# Mutations in a minibinder against a putative nucleotidyltransferase

The target is a putative nucleotidyltransferase from Magnetospira sp.

Target sequence: MDDSGGRLNQMTREQTISLLRRHAEDFRHRGVAHLALFGSLARGDGGVDSDVDVVIDLMPDADFSLVDMAGIRLMLCDLTGKSADLVIEEDLDFEFKARIAQDRLEVF

Starting binder sequence: EEEEEEEDEEIDREVDEMIRDAVDFFRDARREARRRGEFSPEIEEAIKQTLIKRFASRIKNPKARERFRKRAQRALKEEIEEEEEEEEEQ

Structure prediction before any mutation:
């Protein structure tokens, strides 16, 4: 049961982290201070159809707009080849934060 | 005087307002992307999906959230199609 999806997702997960870290400065230029994975990819139980769920923190005083958010989402999709969900930590309530804390995997 | 209104009708009113706001935000974001030299059909689609997700996440009622998502997809698709027609006329 541990191996059915976990081993493949661990390899994809590490490749995803490596790719995103290589592009950290691009994310930072758009105002991202911190980026983490959550959800099925972070848990290692996703498949080929799994979304990439990403939570970000914004830099103080970032001039962060919908264009920047859309650009980040597009970059995530381009890099991973998967659908991407992007949430901003400042927008999350405590219950959501608590739910993802178990799976959260820091990238930068 | 009515102390209890049907929640469904109040949800519809709020969804309609949110759709109007979403269209305004979408238009502003497209203008910004063009000003920054970042506009493309891919960015336009990404703006649409990001905006729908962001607005929908603020709706706690699942019925209202689904209704917003469907209506917003249609409204913003129409915005994209209208812009394409205007560009072809130039």
């Amino acid at each position: 049961m541990d191996d059915s999806g976990g081993r493949l997702n661990q390899m994809t997960r590490e490749q995803t982290i490596s790719l995103l870290r290589r592009h950290a400065e691009d994310f930072r230029h758009r105002g991202v201070a911190h980026l983490a994975l959550f959800g099925s990819l972070a848990r290692g139980d996703g498949g080929v159809d799994s979304d990439v769920d990403v939570v970000i923190d914004l830099m103080p005083d970032a001039d962060f707009s919908l264009v920047d958010m859309a650009g980040i989402r597009l970059m995530l999709c381009d890099l991973t080849g998967k659908s991407a969900d992007l949430v901003i930590e400042e927008d999350l309530d405590f219950e959501f934060k608590a739910r993802i804390a178990q799976d959260r995997l820091e990238v930068f | 005087e009515e102390e209890e209104e049907e929640e469904d009708e109040e949800i519809d009113r709020e969804v309609d307002e949110m759709i109007r706001d979403a269209v305004d935000f979408f238009r502003d974001a497209r203008r910004e992307a063009r000003r920054r030299g970042e506009f493309s059909p891919e960015i336009e689609e990404a703006i649409k999906q990001t905006l729908i997700k962001r607005f929908a996440s603020r709706i706690k009622n699942p019925k209202a959230r689904e209704r917003f998502r469907k209506r917003a997809q249609r409204a913003l698709k129409e915005e994209i199609e209208e812009e394409e027609e205007e560009e072809e006329e130039q």

All structures and outcomes described here are computed, and none rests on a binding measurement.

## E32H

Variant E32H loses predicted affinity relative to the starting design, the initial baseline. Glu32, in the binder's first helix, hydrogen-bonds to target Ser65 and rests against Val67, despite the nearby negative charge of Asp68. Histidine keeps only the Val67 contact. Binder Arg36 takes up a hydrogen bond to Ser65, apparently without compensating.

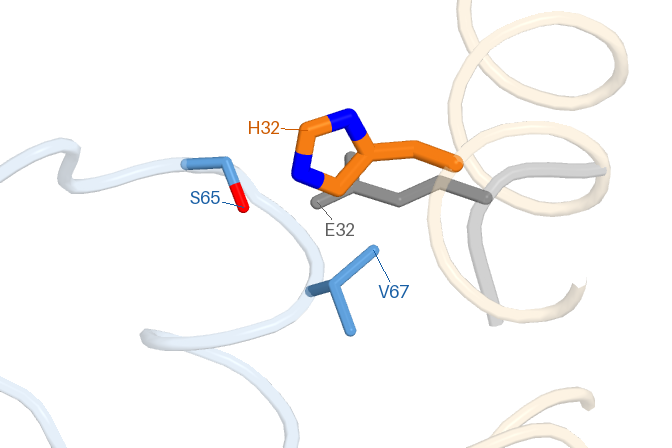
E32H beside target Ser65 and Val67, with the old side chain gray, the new one orange and target residues blue. Here and below, any dashes link polar atoms that lie close in one sampled model; some don't hold up in repeat predictions, and the text doesn't count them.

## E32Q, R36E and I43L

With E32Q, R36E and I43L in place, the binder is predicted to fall far short of the baseline. Gln32 lacks the Ser65 hydrogen bond, and reversing the charge at position 36 removes a salt bridge to target Asp68. Leu43, in the second helix, adds target Ala70 to the existing Leu74 contact. The polar losses are plausible causes, though neither is isolated.

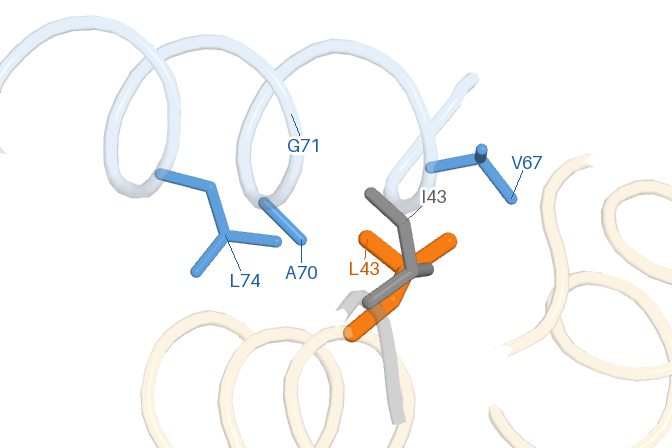
I43L with target Val67, Ala70, Gly71 and Leu74.

## E38D and Q49R

Against the baseline, E38D with Q49R is computed to bind much more weakly. The shorter Asp38 loses the salt bridge that this binder loop makes to target Arg30. Arg49 replaces a glutamine that grazes target Arg73, bringing two positive charges together, which may be costly.

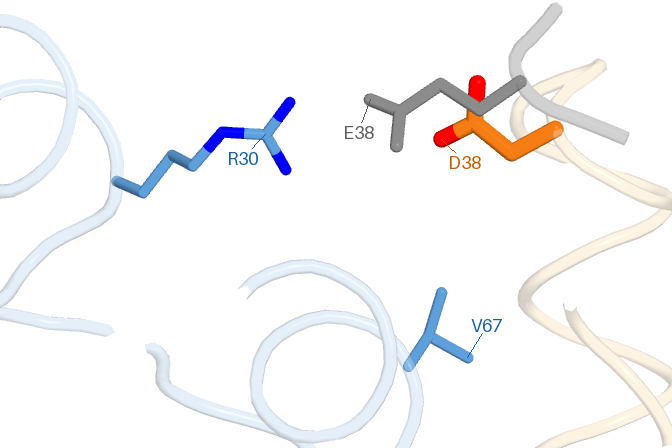
E38D with target Arg30 and Val67.

## F25M

In silico, the affinity of F25M is on par with the baseline. Phe25, in the first helix, only brushes target Leu66. The flexible methionine settles against it more fully, without evident benefit, and is not retained.

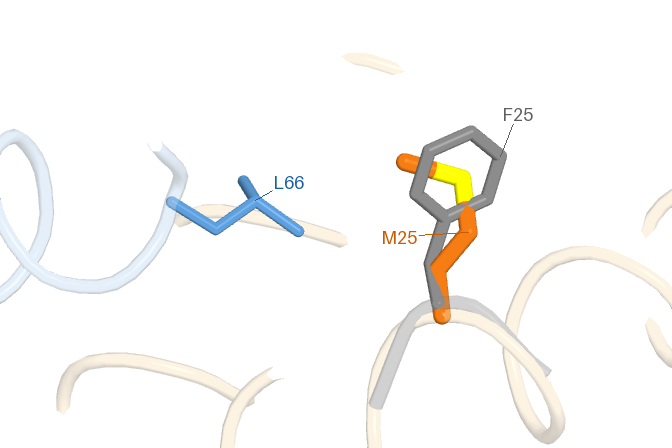
F25M with target Leu66.

## E32D, A33W and A46V

Combining E32D, A33W and A46V seems to hurt predicted binding severely, and no reliable binding arrangement emerges. In the baseline, binder Ala33 and Ala46 lie against target Val67 and Ala70, respectively. Larger side chains may crowd these sites, while aspartate may be too short to reach target Ser65.

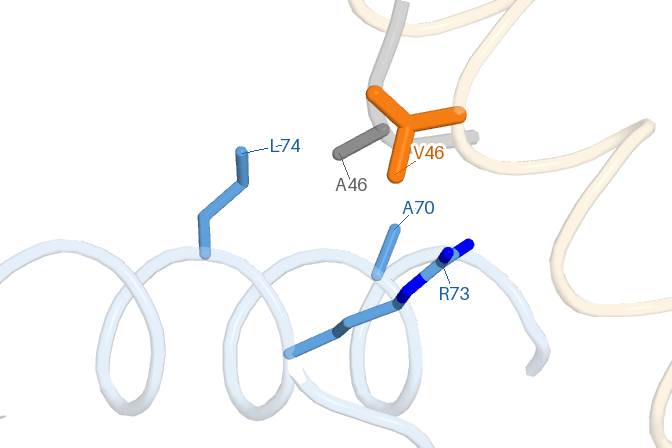
A46V with target Ala70, Arg73 and Leu74.

## A29D, E32Q and I47A

The A29D, E32Q, I47A variant shows a large loss of predicted affinity, and its placement on the target is uncertain. Asp29 introduces charge where alanine meets target Leu66, and Ala47 truncates an isoleucine that covers Leu66 and Ala70. Both could disrupt hydrophobic packing, but the simultaneous removal of Glu32 prevents attribution.

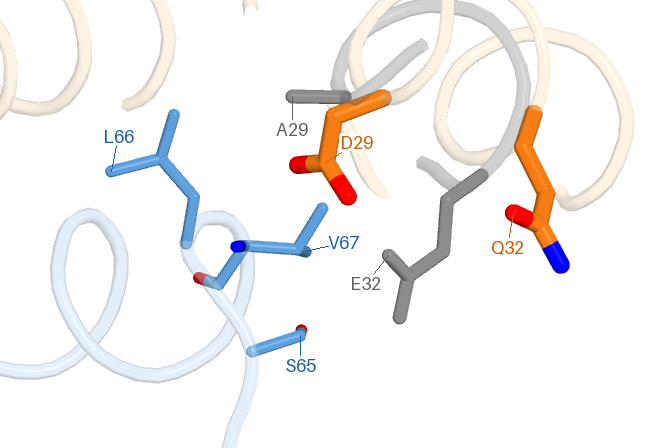
A29D and E32Q laid onto the earlier design's pose, with target Ser65, Leu66 and Val67.

## E32F

With E32F in place, the modelled binder greatly underperforms the baseline and adopts no dependable position. Phenylalanine is bulky and cannot replace glutamate's hydrogen bond to target Ser65. Together with E32H, this suggests that proximity to Val67 does not make the site suitable for a ring.

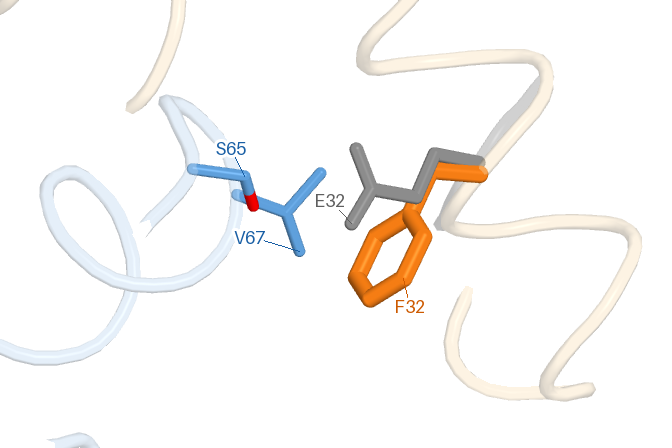
E32F laid onto the earlier design's pose, with target Ser65 and Val67.

## E32D and R36A

Compared with the baseline, E32D with R36A is predicted to be far weaker, again without a trustworthy complex. Aspartate preserves the charge at position 32 but shortens its reach toward target Ser65, and Ala36 cannot pair with Asp68. The first helix may depend on these polar anchors.

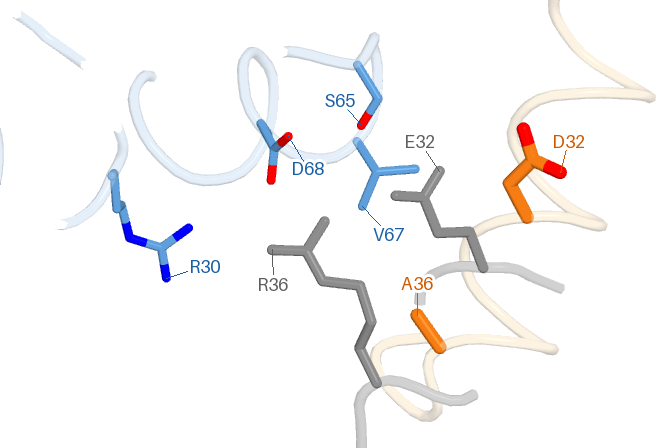
E32D and R36A with target Arg30, Ser65, Val67 and Asp68.

## F25L and I43M

Computed affinity improves with F25L and I43M, and this variant becomes the baseline. Leu25 remains marginal to target Leu66. Where Ile43 touches target Leu74, the longer, unbranched methionine reaches Val67 and Ala70. A better fit to this nonpolar helix face is plausible, although neither mutation is tested alone.

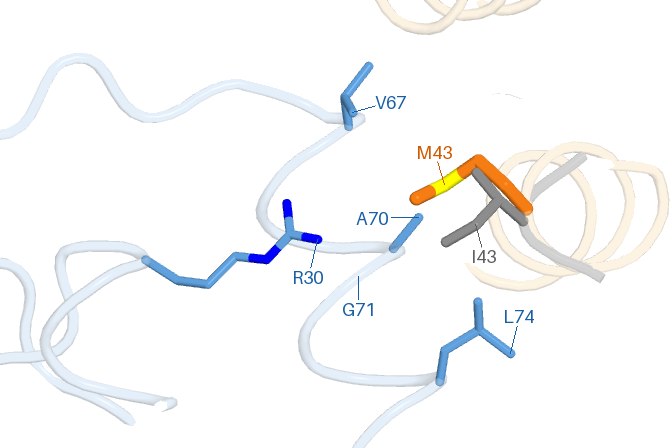
I43M with target Arg30, Val67, Ala70, Gly71 and Leu74.

## T50V

T50V seems to help binding in the model and joins the baseline. Thr50, in the second helix, contacts target Leu66 and Met69, whereas valine contacts Met69, Ala70 and Arg73. Binder Gln49 also closes against Arg73. Exchanging a hydroxyl for a methyl at nearly constant size probably suits these largely nonpolar surroundings.

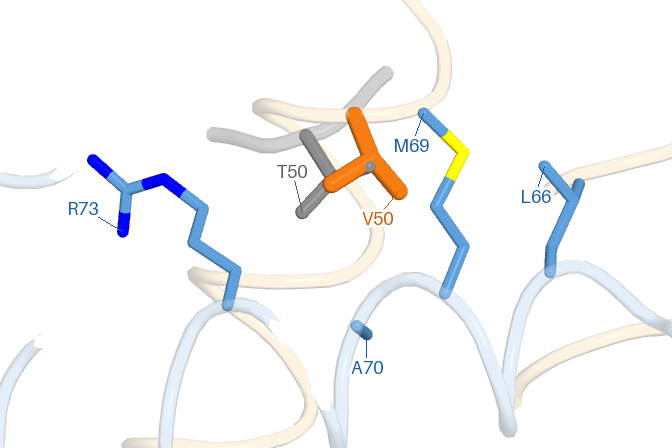
T50V with target Leu66, Met69, Ala70 and Arg73.

## A46S

Variant A46S leaves predicted affinity about level and is not adopted. Serine preserves alanine's contacts with target Ala70 and Leu74 and adds hydrogen bonds to Arg73 and the Ala70 backbone. These may only repay the cost of taking the hydroxyl out of water.

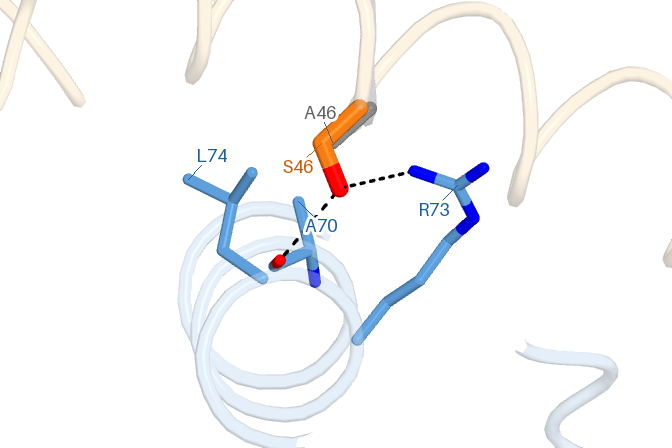
A46S with target Ala70, Arg73 and Leu74.

## E1S, S57T and E66K

With E1S, S57T and E66K in place, the binder is predicted to outbind the baseline, and all three are carried forward. Thr57, in the second helix, lightly touches target Val87, Leu92 and Phe96, where serine has no persistent contact. Binder positions 1 and 66 make no stable target contact before or after, although both shed negative charge. The contacts do not clearly explain the gain.

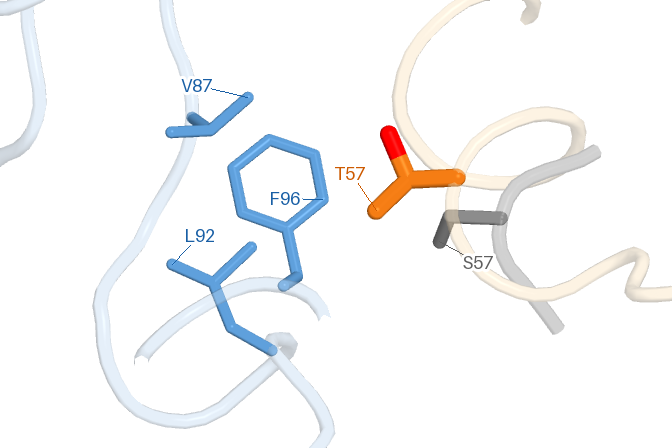
S57T with target Val87, Leu92 and Phe96.

## E38S, L51F and K53R

Against the baseline, the E38S, L51F, K53R variant is modelled as much weaker. Ser38 gives up the salt bridge to target Arg30. Phe51 still meets target Leu66, and Arg53 retains lysine's Asp85 salt bridge and Val87 contact on a target strand. The larger side chains may fit less well, but no single cause is established.

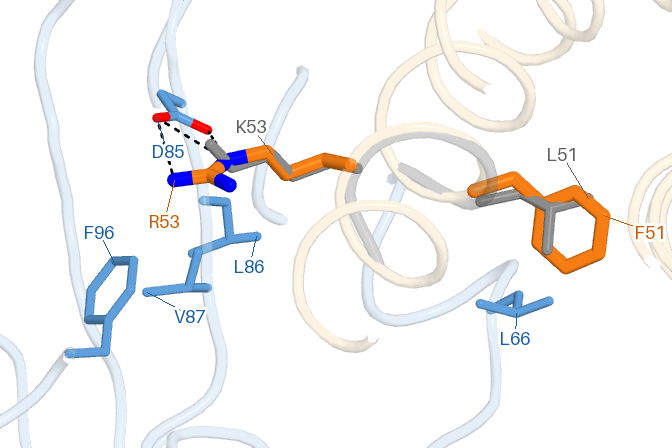
K53R and L51F with target Leu66, Asp85, Leu86, Val87 and Phe96.

## A46S, I47L and V50T

In silico, affinity declines sharply with A46S, I47L and V50T. Ser46 again forms its hydrogen bonds, and Leu47 extends from target Ala70 to Leu66 and Val67. Thr50, however, loses target Arg73, while binder Met43 loses Val67 and Glu38 loses Arg30. Restoring the hydroxyl at position 50 probably contributes.

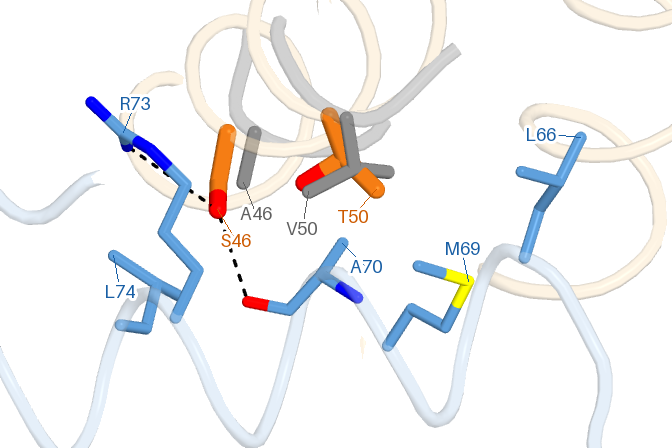
V50T and A46S with target Leu66, Met69, Ala70, Arg73 and Leu74.

## D8E and V50T

D8E with V50T seems to impair predicted binding. Binder position 8 has no lasting target contact with either side chain. Thr50 returns to target Leu66 and Met69, leaving Ala70 and Arg73, and binder Arg54 no longer rests on target Asp91. The result supports a preference for valine at position 50.

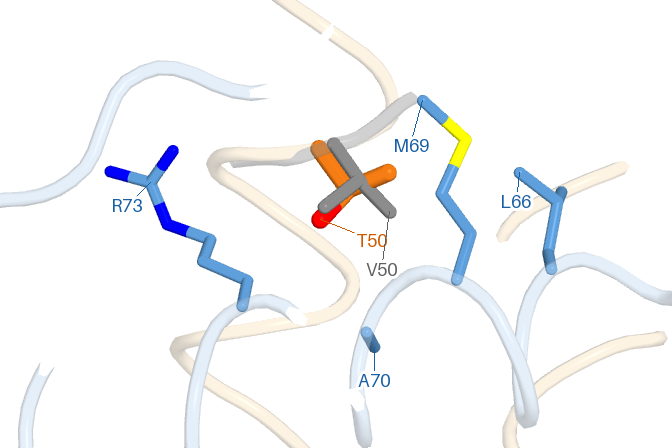
V50T with target Leu66, Met69, Ala70 and Arg73.

## A46S, I47L and K53V

The A46S, I47L, K53V variant roughly equals the baseline in predicted affinity and is not retained. Ser46 and Leu47 make their added contacts along the target helix, while Val53 touches target Asp85 but forfeits the salt bridge and the Val87 contact. Gains and losses may cancel. The contrast with A46S, I47L and V50T again points to Val50.

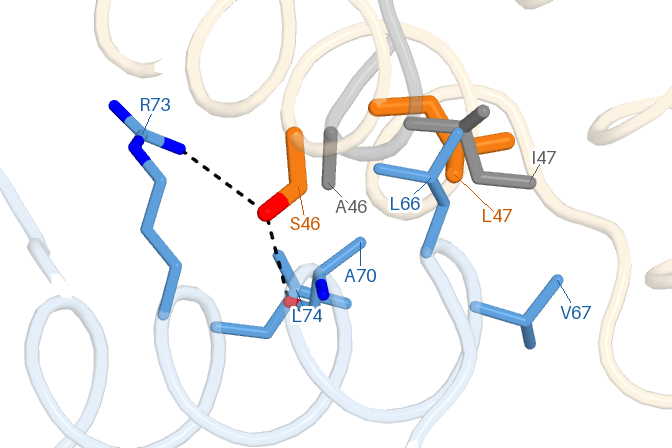
A46S and I47L with target Leu66, Val67, Ala70, Arg73 and Leu74.

## R36A, A46L and V50I

With R36A, A46L and V50I in place, the binder is expected to trail the baseline by a wide margin. Ala36 loses the salt bridge to target Asp68. Leu46 adds target Arg73 and Ile50 keeps valine's partners, but binder Ile47, Gln49 and Arg54 lose packing contacts. The extra bulk may hold the second helix away from the target.

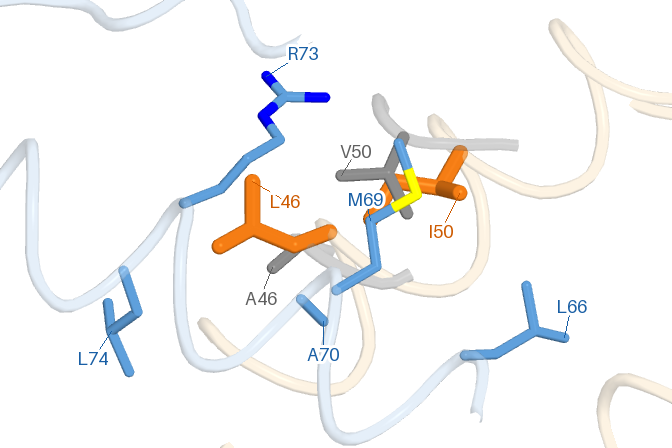
V50I and A46L with target Leu66, Met69, Ala70, Arg73 and Leu74.

## A46S in the updated baseline

Compared with the baseline, which now includes E1S, S57T and E66K, A46S is computed to be about equivalent and is not kept. Serine again hydrogen-bonds to target Arg73 and the Ala70 backbone. Binder Glu38 loses its salt bridge to target Arg30, suggesting that this pairing is not indispensable.

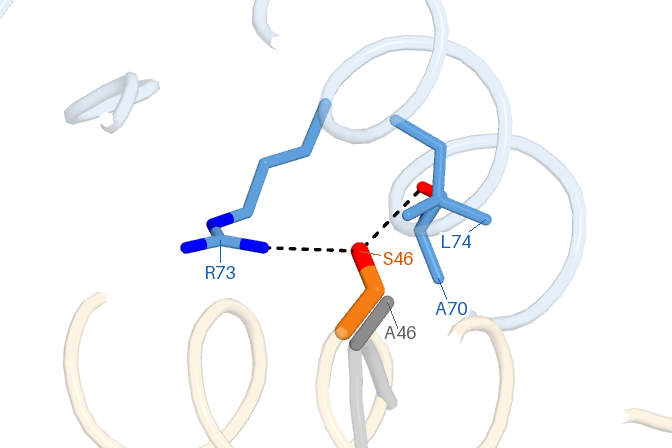
A46S with target Ala70, Arg73 and Leu74.

## Final design

The best design carries E1S, F25L, I43M, T50V, S57T and E66K. Its predicted binding is far stronger than that of the starting design, and its interface is modelled with confidence.

Final binder sequence: SEEEEEEDEEIDREVDEMIRDAVDLFRDARREARRRGEFSPEMEEAIKQVLIKRFATRIKNPKARKRFRKRAQRALKEEIEEEEEEEEEQ

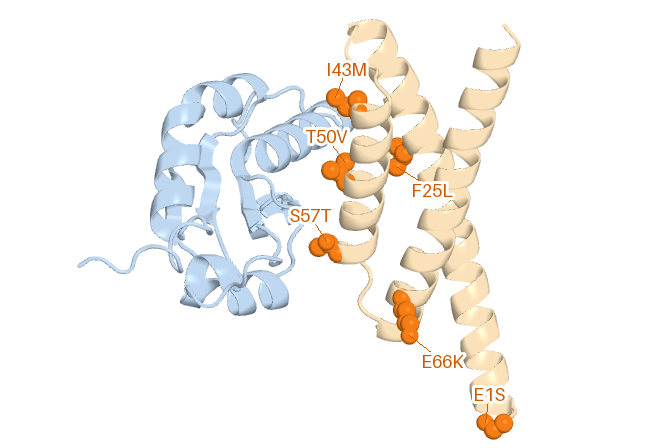
The final complex, with the target pale blue, the binder pale orange and side chains that differ from the start as orange spheres.

## What the predictions favor

The predictions favor close nonpolar packing on the target helix from Leu66 to Leu74. Binder Ala29, Ala33, Met43, Ala46, Ile47, Val50 and Leu51 cover this face. Valine over threonine at position 50 is the best-supported improvement, while the gain with Met43 is shared with Leu25. Position 46 accepts alanine or serine, and its extra hydrogen bonds bring no clear advantage.

Around this patch, the models favor Glu32 against target Ser65 and probably Arg36 against Asp68. Every variant replacing either fares worse, although only position 32 is mutated alone. Binder Glu38, Lys53, Arg54 and Lys60 pair with target Arg30, Asp85, Asp91 and Asp93, respectively. The first two pairings can be lost without a net predicted penalty, and Arg54 and Lys60 are never mutated.

Rings at position 32 and threonine at position 50 are best avoided. Evidence from combined mutations also cautions against bulk at positions 33, 46 and 51, charge at 29, truncation at 47, and a positive residue at 49 facing target Arg73.